# A nanobody against ER membrane protein complex subunit 2

The target was ER membrane protein complex subunit 2 from the fungal family Mycenaceae, or possibly one domain of it. Its binding site was a surface of helices and neighbouring loops.

Target sequence: MTSIFAAPKTKRNAARKIHIRRLYDMMNIAIQRNDYVRANRAWSILARCPEVDWKALWTTGVYLVAEGLDDHEKLSSKIDFLRVMMLQRPSDKEIILKELCLRLILSGRYREALDDLELYLPSFPYQDNPILNIYAGLLTLYLAQSPQQGQANGPNPKLMRDAQTYFERAASLQPDFTLAQGYLDLLGTMAGQSQASPSDEDQDEIVSPQSDLPRRKRMRTNLMMQFPA

Starting nanobody sequence: QVQLQESGGGLVQPGGSLRLSCAASGFNFIDYASSWVRQAPGEGREWVSAINVKDDEPYYADSVKGRFTIARDNVKNTLYLLMDSLKSDDTAVYYCARLVVDDTTGRLKIIWGQGTQVTVSS

Folding the sequences together gives this model.
Amino acid sequence: MTSIFAAPKTKRNAARKIHIRRLYDMMNIAIQRNDYVRANRAWSILARCPEVDWKALWTTGVYLVAEGLDDHEKLSSKIDFLRVMMLQRPSDKEIILKELCLRLILSGRYREALDDLELYLPSFPYQDNPILNIYAGLLTLYLAQSPQQGQANGPNPKLMRDAQTYFERAASLQPDFTLAQGYLDLLGTMAGQSQASPSDEDQDEIVSPQSDLPRRKRMRTNLMMQFPA
Amino acid sequence: QVQLQESGGGLVQPGGSLRLSCAASGFNFIDYASSWVRQAPGEGREWVSAINVKDDEPYYADSVKGRFTIARDNVKNTLYLLMDSLKSDDTAVYYCARLVVDDTTGRLKIIWGQGTQVTVSS
């Protein structure tokens, strides 16, 4: 018989923690099933709980924010949310930057993504993140082939070397990461195709992204991040 | 629906001070964070300050740290940005943005104000 004691605050706190944990698990299951309705309901309850640090749930927040709006508004809101988290969640800044860059790329905001990467990548710990180096390599490769950077007979050779450097860093950081090696192989193929004259060192021979490149490059398009028109 | 309105902008000399305000009206949301965001002509948006509503913890971008102070007035439901030691680089349109849960749908969303112009010029 334990009825002579006041209801322990620890027992009430333990029951509440169990309820919060179950709701958190239900929210994550709903997200995995793309059930936005259930996920939003769970989020609205959890986000109001004083025991829940909503900033620790930023991955869920970025998934849920602006769901139900048109695609452009939705992506823009998710980018804005990640920008808020870059400021308010410094302990996760490296991982948040990775998600931010992904969202910027998906919305076609390539220059912004590369600007953020150029700001952070020179410094620890960002320089040691293989995914951030892959993003920088992809963005630089895209710019090397753009009309604004273009030359008459090929991509910008400086930007192609910069992209290679980024992919080499990623491969060095994680040798089992076949994605980085795949892009290095792609760059080698592009260099072989652009060798029309061994003595040609023209500086203005970059062509905008080449849709007529060999099938190997198009097959790698399924492996590479696609940049929509 | 809810609207945010910034005020307090204007023309000021370098070294001067301004206080920006962001008032909420028509409002049915629960706030989690409030931010000040600025955009200079031809540039991207910069998140300069934020405050966590649950614990009033302030955050500042390095570009404004030590010069700007974010504050809330819960009675007036108003967000402030106190700007001291203003430089020409601070010239921008300043927006408030609030991370909220819409009470009717339970959805997480960001709502934006209209912006107020700050010009620092000698």

Numbering runs sequentially along each chain rather than following an antibody scheme. The nanobody met the target with its framework and its three binding loops, CDR1, CDR2 and CDR3. Each trial mutated the running best nanobody, initially the starting design. All structures and effects on binding described here were computational estimates, not measurements.

## CDR3 and its neighbour CDR1

Trial 1 changed tyrosine 32 to leucine in CDR1 and leucine 108 to tyrosine in CDR3. Tyr32 had rested against target Ala47 and Trp54, while Leu108 had touched target Trp43, Gly61 and Val65 and formed a backbone hydrogen bond with Ala66. The predicted effect on binding was a loss, and the pair was dropped. Leu32 kept only Trp54. Tyr108 added target Leu64 and Phe81 but lost the backbone bond, and binder Ile110 lost contact with Phe81. The larger ring may have crowded its neighbour, although either mutation could have been responsible.

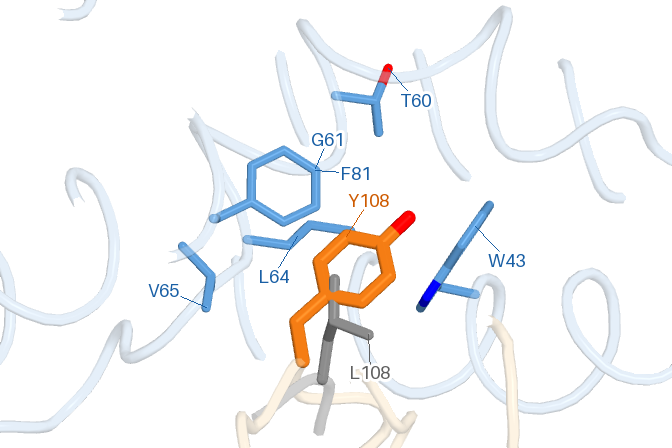
Leucine 108 to tyrosine, with the old side chain gray, the new one orange, and target residues including Trp43, Val65 and Phe81 blue. The close-ups each come from a single predicted structure, whose polar contacts are dashed; the discussion ignores those that don't recur across predictions.

Trial 2 changed isoleucine 110 to asparagine, replacing a CDR3 side chain that lay against target Asp80 and Phe81. Predicted binding was severely impaired, and the mutation was discarded. The variant could not be placed reliably on the target. A polar amide was probably a poor substitute for hydrocarbon beside the phenylalanine ring.

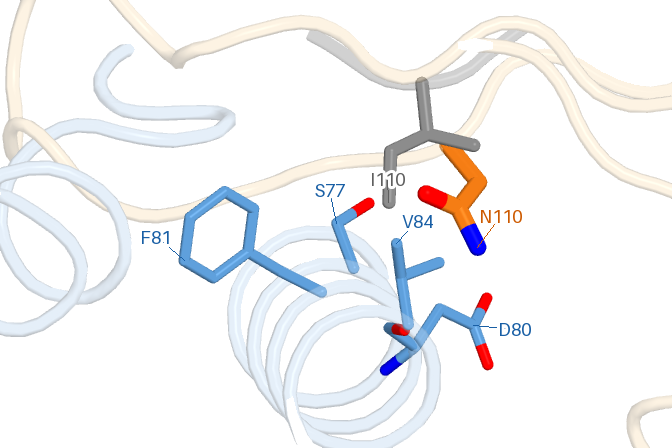
Isoleucine 110 to asparagine, overlaid on the earlier pose near target Asp80, Phe81 and Val84.

Trial 3 changed tyrosine 32 to aspartate, beside target Ala47 and Trp54, and leucine 108 to threonine, beside target Trp43, Gly61 and Val65. Versus the running best, this variant was predicted to be much the weaker binder, and it was set aside. No dependable binding arrangement emerged. Both mutations brought smaller, more polar groups to largely nonpolar surfaces, a plausible cost at either position.

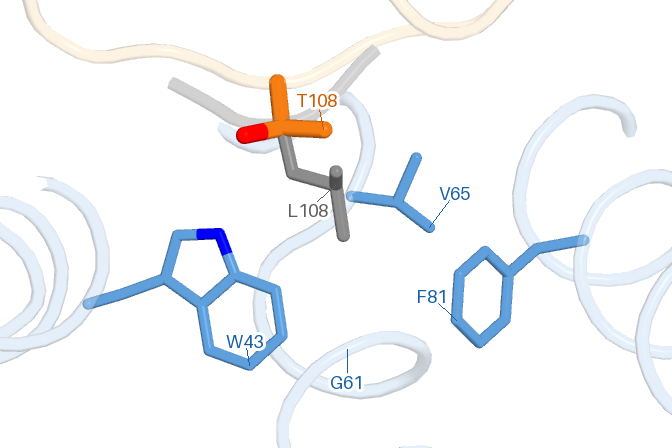
Leucine 108 to threonine, overlaid on the earlier pose near target Trp43, Gly61 and Val65.

Trial 4 changed valine 101 to tyrosine in CDR3, where the valine had touched only target Ser44. All told, the variant was predicted to bind more strongly, and it became the running best. Tyr101 kept Ser44 and extended to target Asn40 and Arg41, suggesting that covering more of this helix helped. Hydrogen bonds appeared from binder Asn52 to target Trp54 and from the binder's Leu108 backbone to Asn40, while one between binder Tyr59 and target Lys55 disappeared.

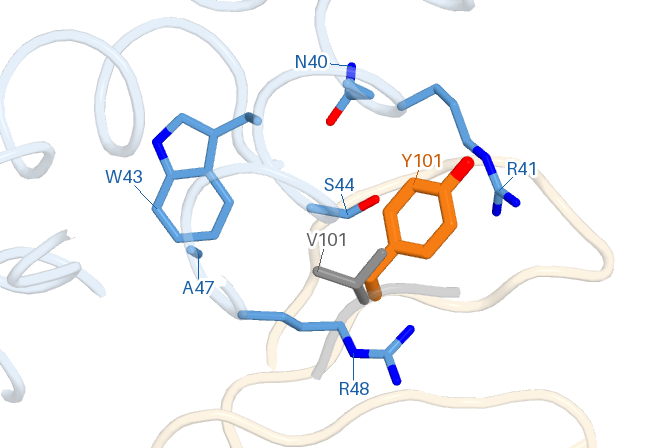
Valine 101 to tyrosine, beside target Asn40, Arg41 and Ser44.

## The surface under CDR1

Trial 5 changed serine 35 to methionine, at a position that only grazed target Val84. Incorporating it was not expected to alter affinity appreciably, so serine stayed. Met35 settled against Val84, but binder Ala50 lost contact with target Leu87, perhaps an even exchange.

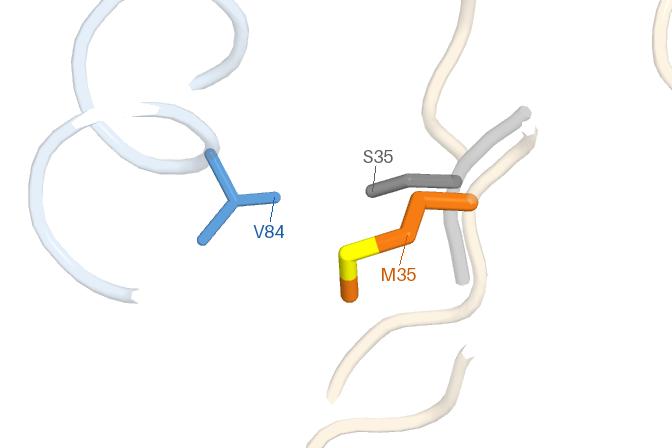
Serine 35 to methionine, beside target Val84.

Trial 6 changed tyrosine 32 to leucine alone. In the running best, the tyrosine touched target Trp43, Ser44, Ala47 and Trp54 and hydrogen-bonded to the Ser44 backbone. With this mutation, recognition of the target was predicted to deteriorate, and tyrosine stayed. Leu32 retained only Trp43 and Ala47, although binder Tyr59 regained its bond to target Lys55. A broad ring with a polar tip probably fitted this mixed surface better.

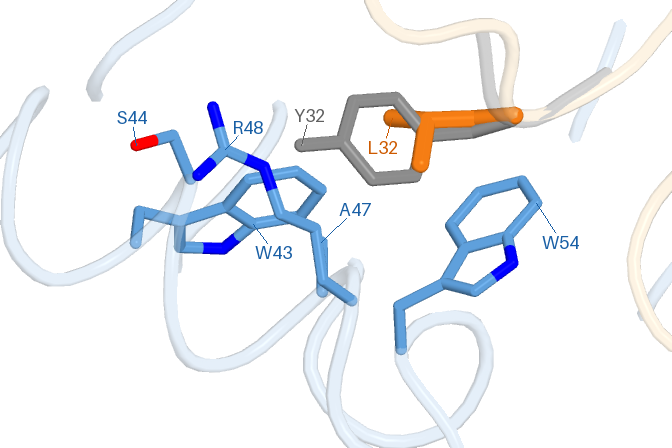
Tyrosine 32 to leucine, among target Trp43, Ser44, Ala47 and Trp54.

## Around target Asn40 and Arg41

Trial 7 changed aspartate 103 to glutamate and lysine 109 to arginine, both in CDR3. Asp103 by then formed a salt bridge with target Arg41, and Lys109 brushed target Val65. The computed verdict on binding was essentially no change, and neither mutation was kept. Glu103 found no steady partner, Arg109 only skimmed target Val65 and Glu73, and binder Tyr32 lost contact with target Trp54. The salt bridge apparently contributed little, as is common where water competes for charged groups.

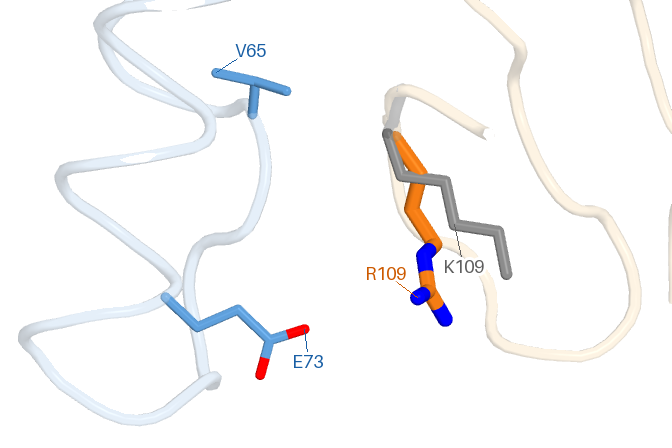
Lysine 109 to arginine, near target Val65 and Glu73.

Trial 8 changed tyrosine 101 to leucine, replacing the ring that spanned target Asn40, Arg41 and Ser44. Modelled binding was greatly impaired, so tyrosine remained. Leu101 reached only Ser44, and the bond from the binder's Leu108 backbone to Asn40 vanished. Uncovering Asn40 and Arg41 was the likely cost.

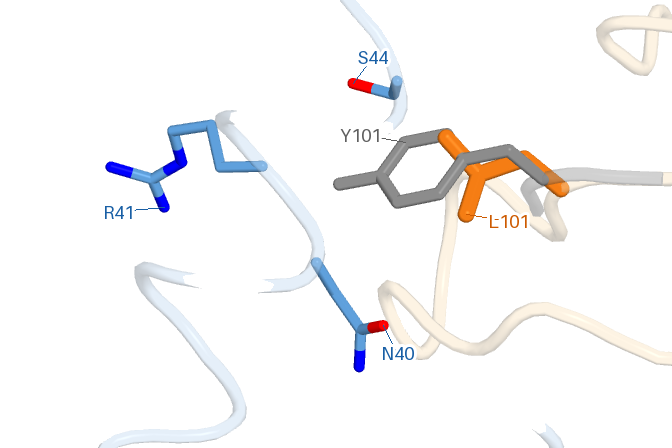
Tyrosine 101 to leucine, beside target Asn40, Arg41 and Ser44.

Trial 9 changed alanine 33 to histidine in CDR1 and glycine 106 to histidine in CDR3. Ala33 had sat against target Trp54, and Gly106 had scarcely reached target Asn40. Versus the running best, the variant was predicted to be about an equally good binder, and it was not adopted. His33 added target Val84, while His106 touched target Val37 and bonded through its backbone to Asn40. Binder Leu99 gained target Trp43, but binder Tyr32 lost Trp54, and binder Leu108 traded its Asn40 hydrogen bond for packing. Gains and losses may have cancelled.

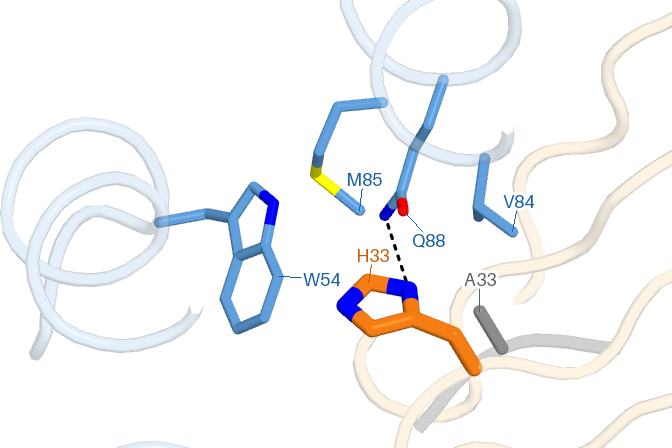
Alanine 33 to histidine, near target Trp54, Val84, Met85 and Gln88.

Trial 10 combined tyrosine 101 to leucine with aspartate 103 to glutamate. Both old residues had engaged target Arg41, and the tyrosine also covered Asn40 and Ser44. All told, the variant was computed to bind far more weakly, and it was rejected. Leu101 again touched only Ser44, and Glu103 had no stable contact. The backbone bond to Asn40 shifted from binder Leu108 to Gly106. Given trials 7 and 8, the leucine probably accounted for most of the loss.

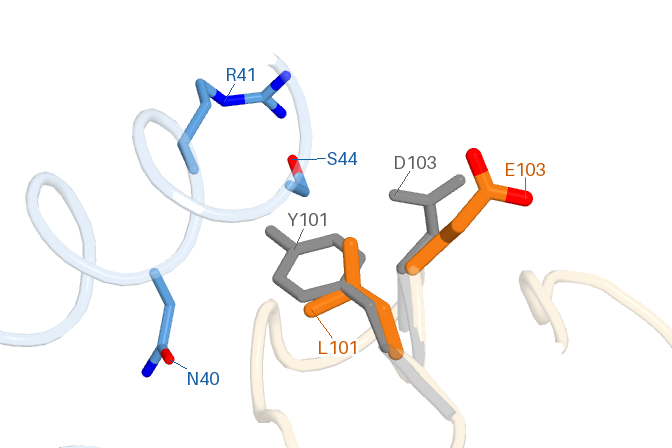
Tyrosine 101 to leucine and aspartate 103 to glutamate, beside target Asn40, Arg41 and Ser44.

## CDR2 and the length of CDR3

Trial 11 changed tyrosine 59 to leucine in CDR2 and isoleucine 110 to histidine. Tyr59 had lain against target Leu87 and Gln88, and Ile110 against target Asp80 and Phe81. Incorporating both was expected to reduce affinity sharply, and neither was kept. Leu59 held the same partners, whereas His110 touched target Asp80 and Val84 but missed Phe81. That cast suspicion on position 110, although the mutations were not tested separately.

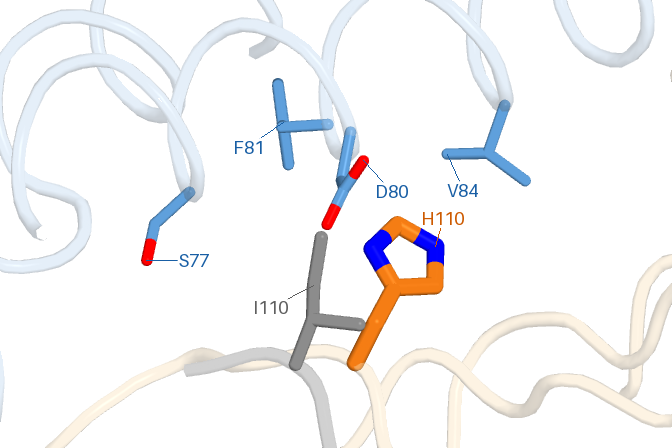
Isoleucine 110 to histidine, near target Asp80, Phe81 and Val84.

Trial 12 changed tyrosine 101 to asparagine and glycine 106 to isoleucine. The tyrosine had covered target Asn40, Arg41 and Ser44, while the glycine only grazed Asn40. With both mutations, recognition of the target was predicted to improve, and the variant became the running best. Asn101 touched only Ser44, but Ile106 now lay across Asn40 and Arg41. Binder Arg107 gained contact with target Ala66, and binder Tyr32 lost its bond to the Ser44 backbone. Isoleucine seemed to have taken over the ring's former role, perhaps against the hydrocarbon portions of those polar side chains, though only the pair could be credited.

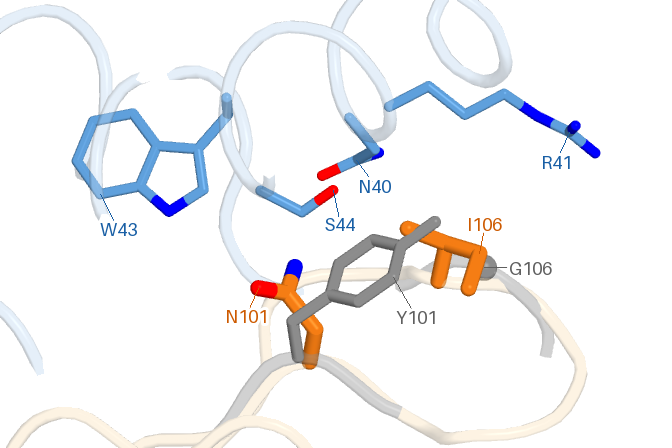
Tyrosine 101 to asparagine and glycine 106 to isoleucine, beside target Asn40, Arg41, Trp43 and Ser44.

Trial 13 changed isoleucine 30 to threonine in CDR1 and leucine 108 to threonine. Ile30 had leaned on target Arg48. Leu108 had nestled among target Trp43, Gly61, Leu64 and Val65, with backbone bonds to Asn40 and Ala66. The predicted effect on binding was a large loss, and the pair was dropped. The variant's placement was uncertain, as in trial 3. Their shared Thr108 may have been too small and polar for this patch, but it was never tested alone.

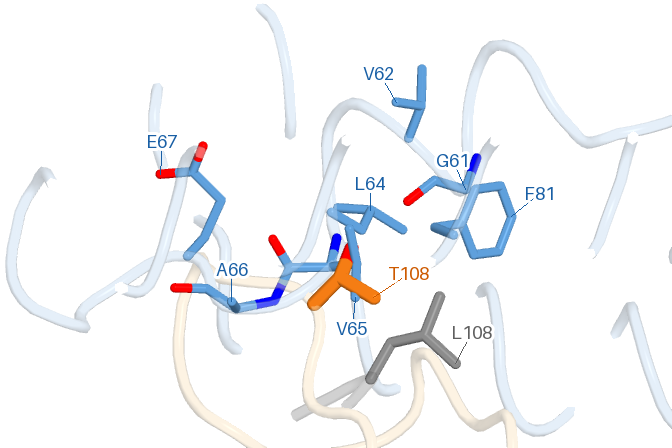
Leucine 108 to threonine, overlaid on the earlier pose near target Gly61, Leu64, Val65 and Ala66.

Trial 14 changed lysine 109 to tyrosine, where the lysine made only glancing contact with target Val65. Predicted binding was severely impaired, and lysine stayed. No reliable complex emerged, and the lysine's sparse contacts did not explain why.

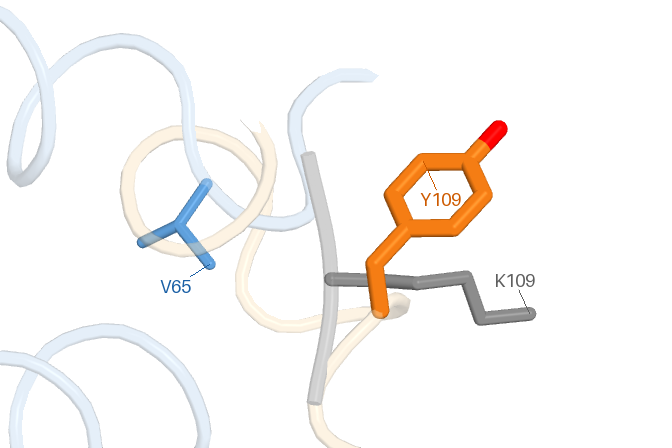
Lysine 109 to tyrosine, overlaid on the earlier pose near target Val65.

Trial 15 changed isoleucine 110 to tyrosine, again at the contact with target Asp80 and Phe81. Versus the running best, the variant was predicted to be a far weaker binder, and it was discarded. Its position on the target was unresolved. Together with asparagine and histidine, this suggested that the site favored a compact, nonpolar side chain.

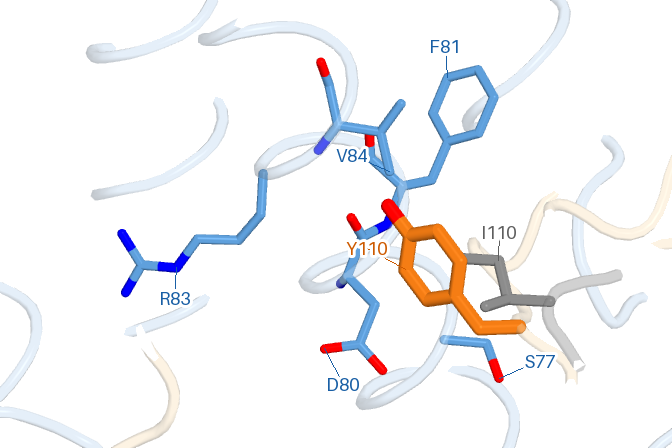
Isoleucine 110 to tyrosine, overlaid on the earlier pose near target Asp80, Phe81 and Val84.

## The whole interface

The best design came from trial 12 and differed from the start by valine 101 to asparagine and glycine 106 to isoleucine. It was predicted to bind far better than the starting nanobody, with a confidently modelled interface.

Final sequence: QVQLQESGGGLVQPGGSLRLSCAASGFNFIDYASSWVRQAPGEGREWVSAINVKDDEPYYADSVKGRFTIARDNVKNTLYLLMDSLKSDDTAVYYCARLVNDDTTIRLKIIWGQGTQVTVSS

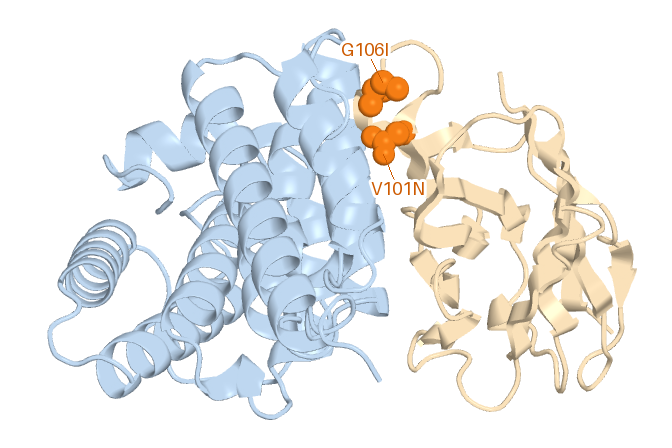
The final complex, with the target pale blue, the binder pale orange, and the side chains that differ from the start as orange spheres.

The predictions favored aliphatic side chains at binder positions 108 and 110: leucine among target Trp43, Gly61, Leu64 and Val65, and isoleucine against target Phe81. They also favored tyrosine over leucine at binder position 32, and coverage of target Asn40 and Arg41, supplied by binder Tyr101 or, better, by Ile106 paired with Asn101. Binder Trp47, Ala50, Tyr59 and Trp112 covered the target helix from Asp80 to Gln88, and binder Lys54 and Arg107 bonded to target backbone, but their individual contributions went untested.

The predictions offered no reward for methionine at binder position 35 or histidines at 33 and 106. They argued against polar or aromatic replacements at 110, tyrosine at 109, and shrinking Tyr101 without replacing its contacts. Threonine and tyrosine at 108 also looked best avoided, although that evidence came only from paired mutations.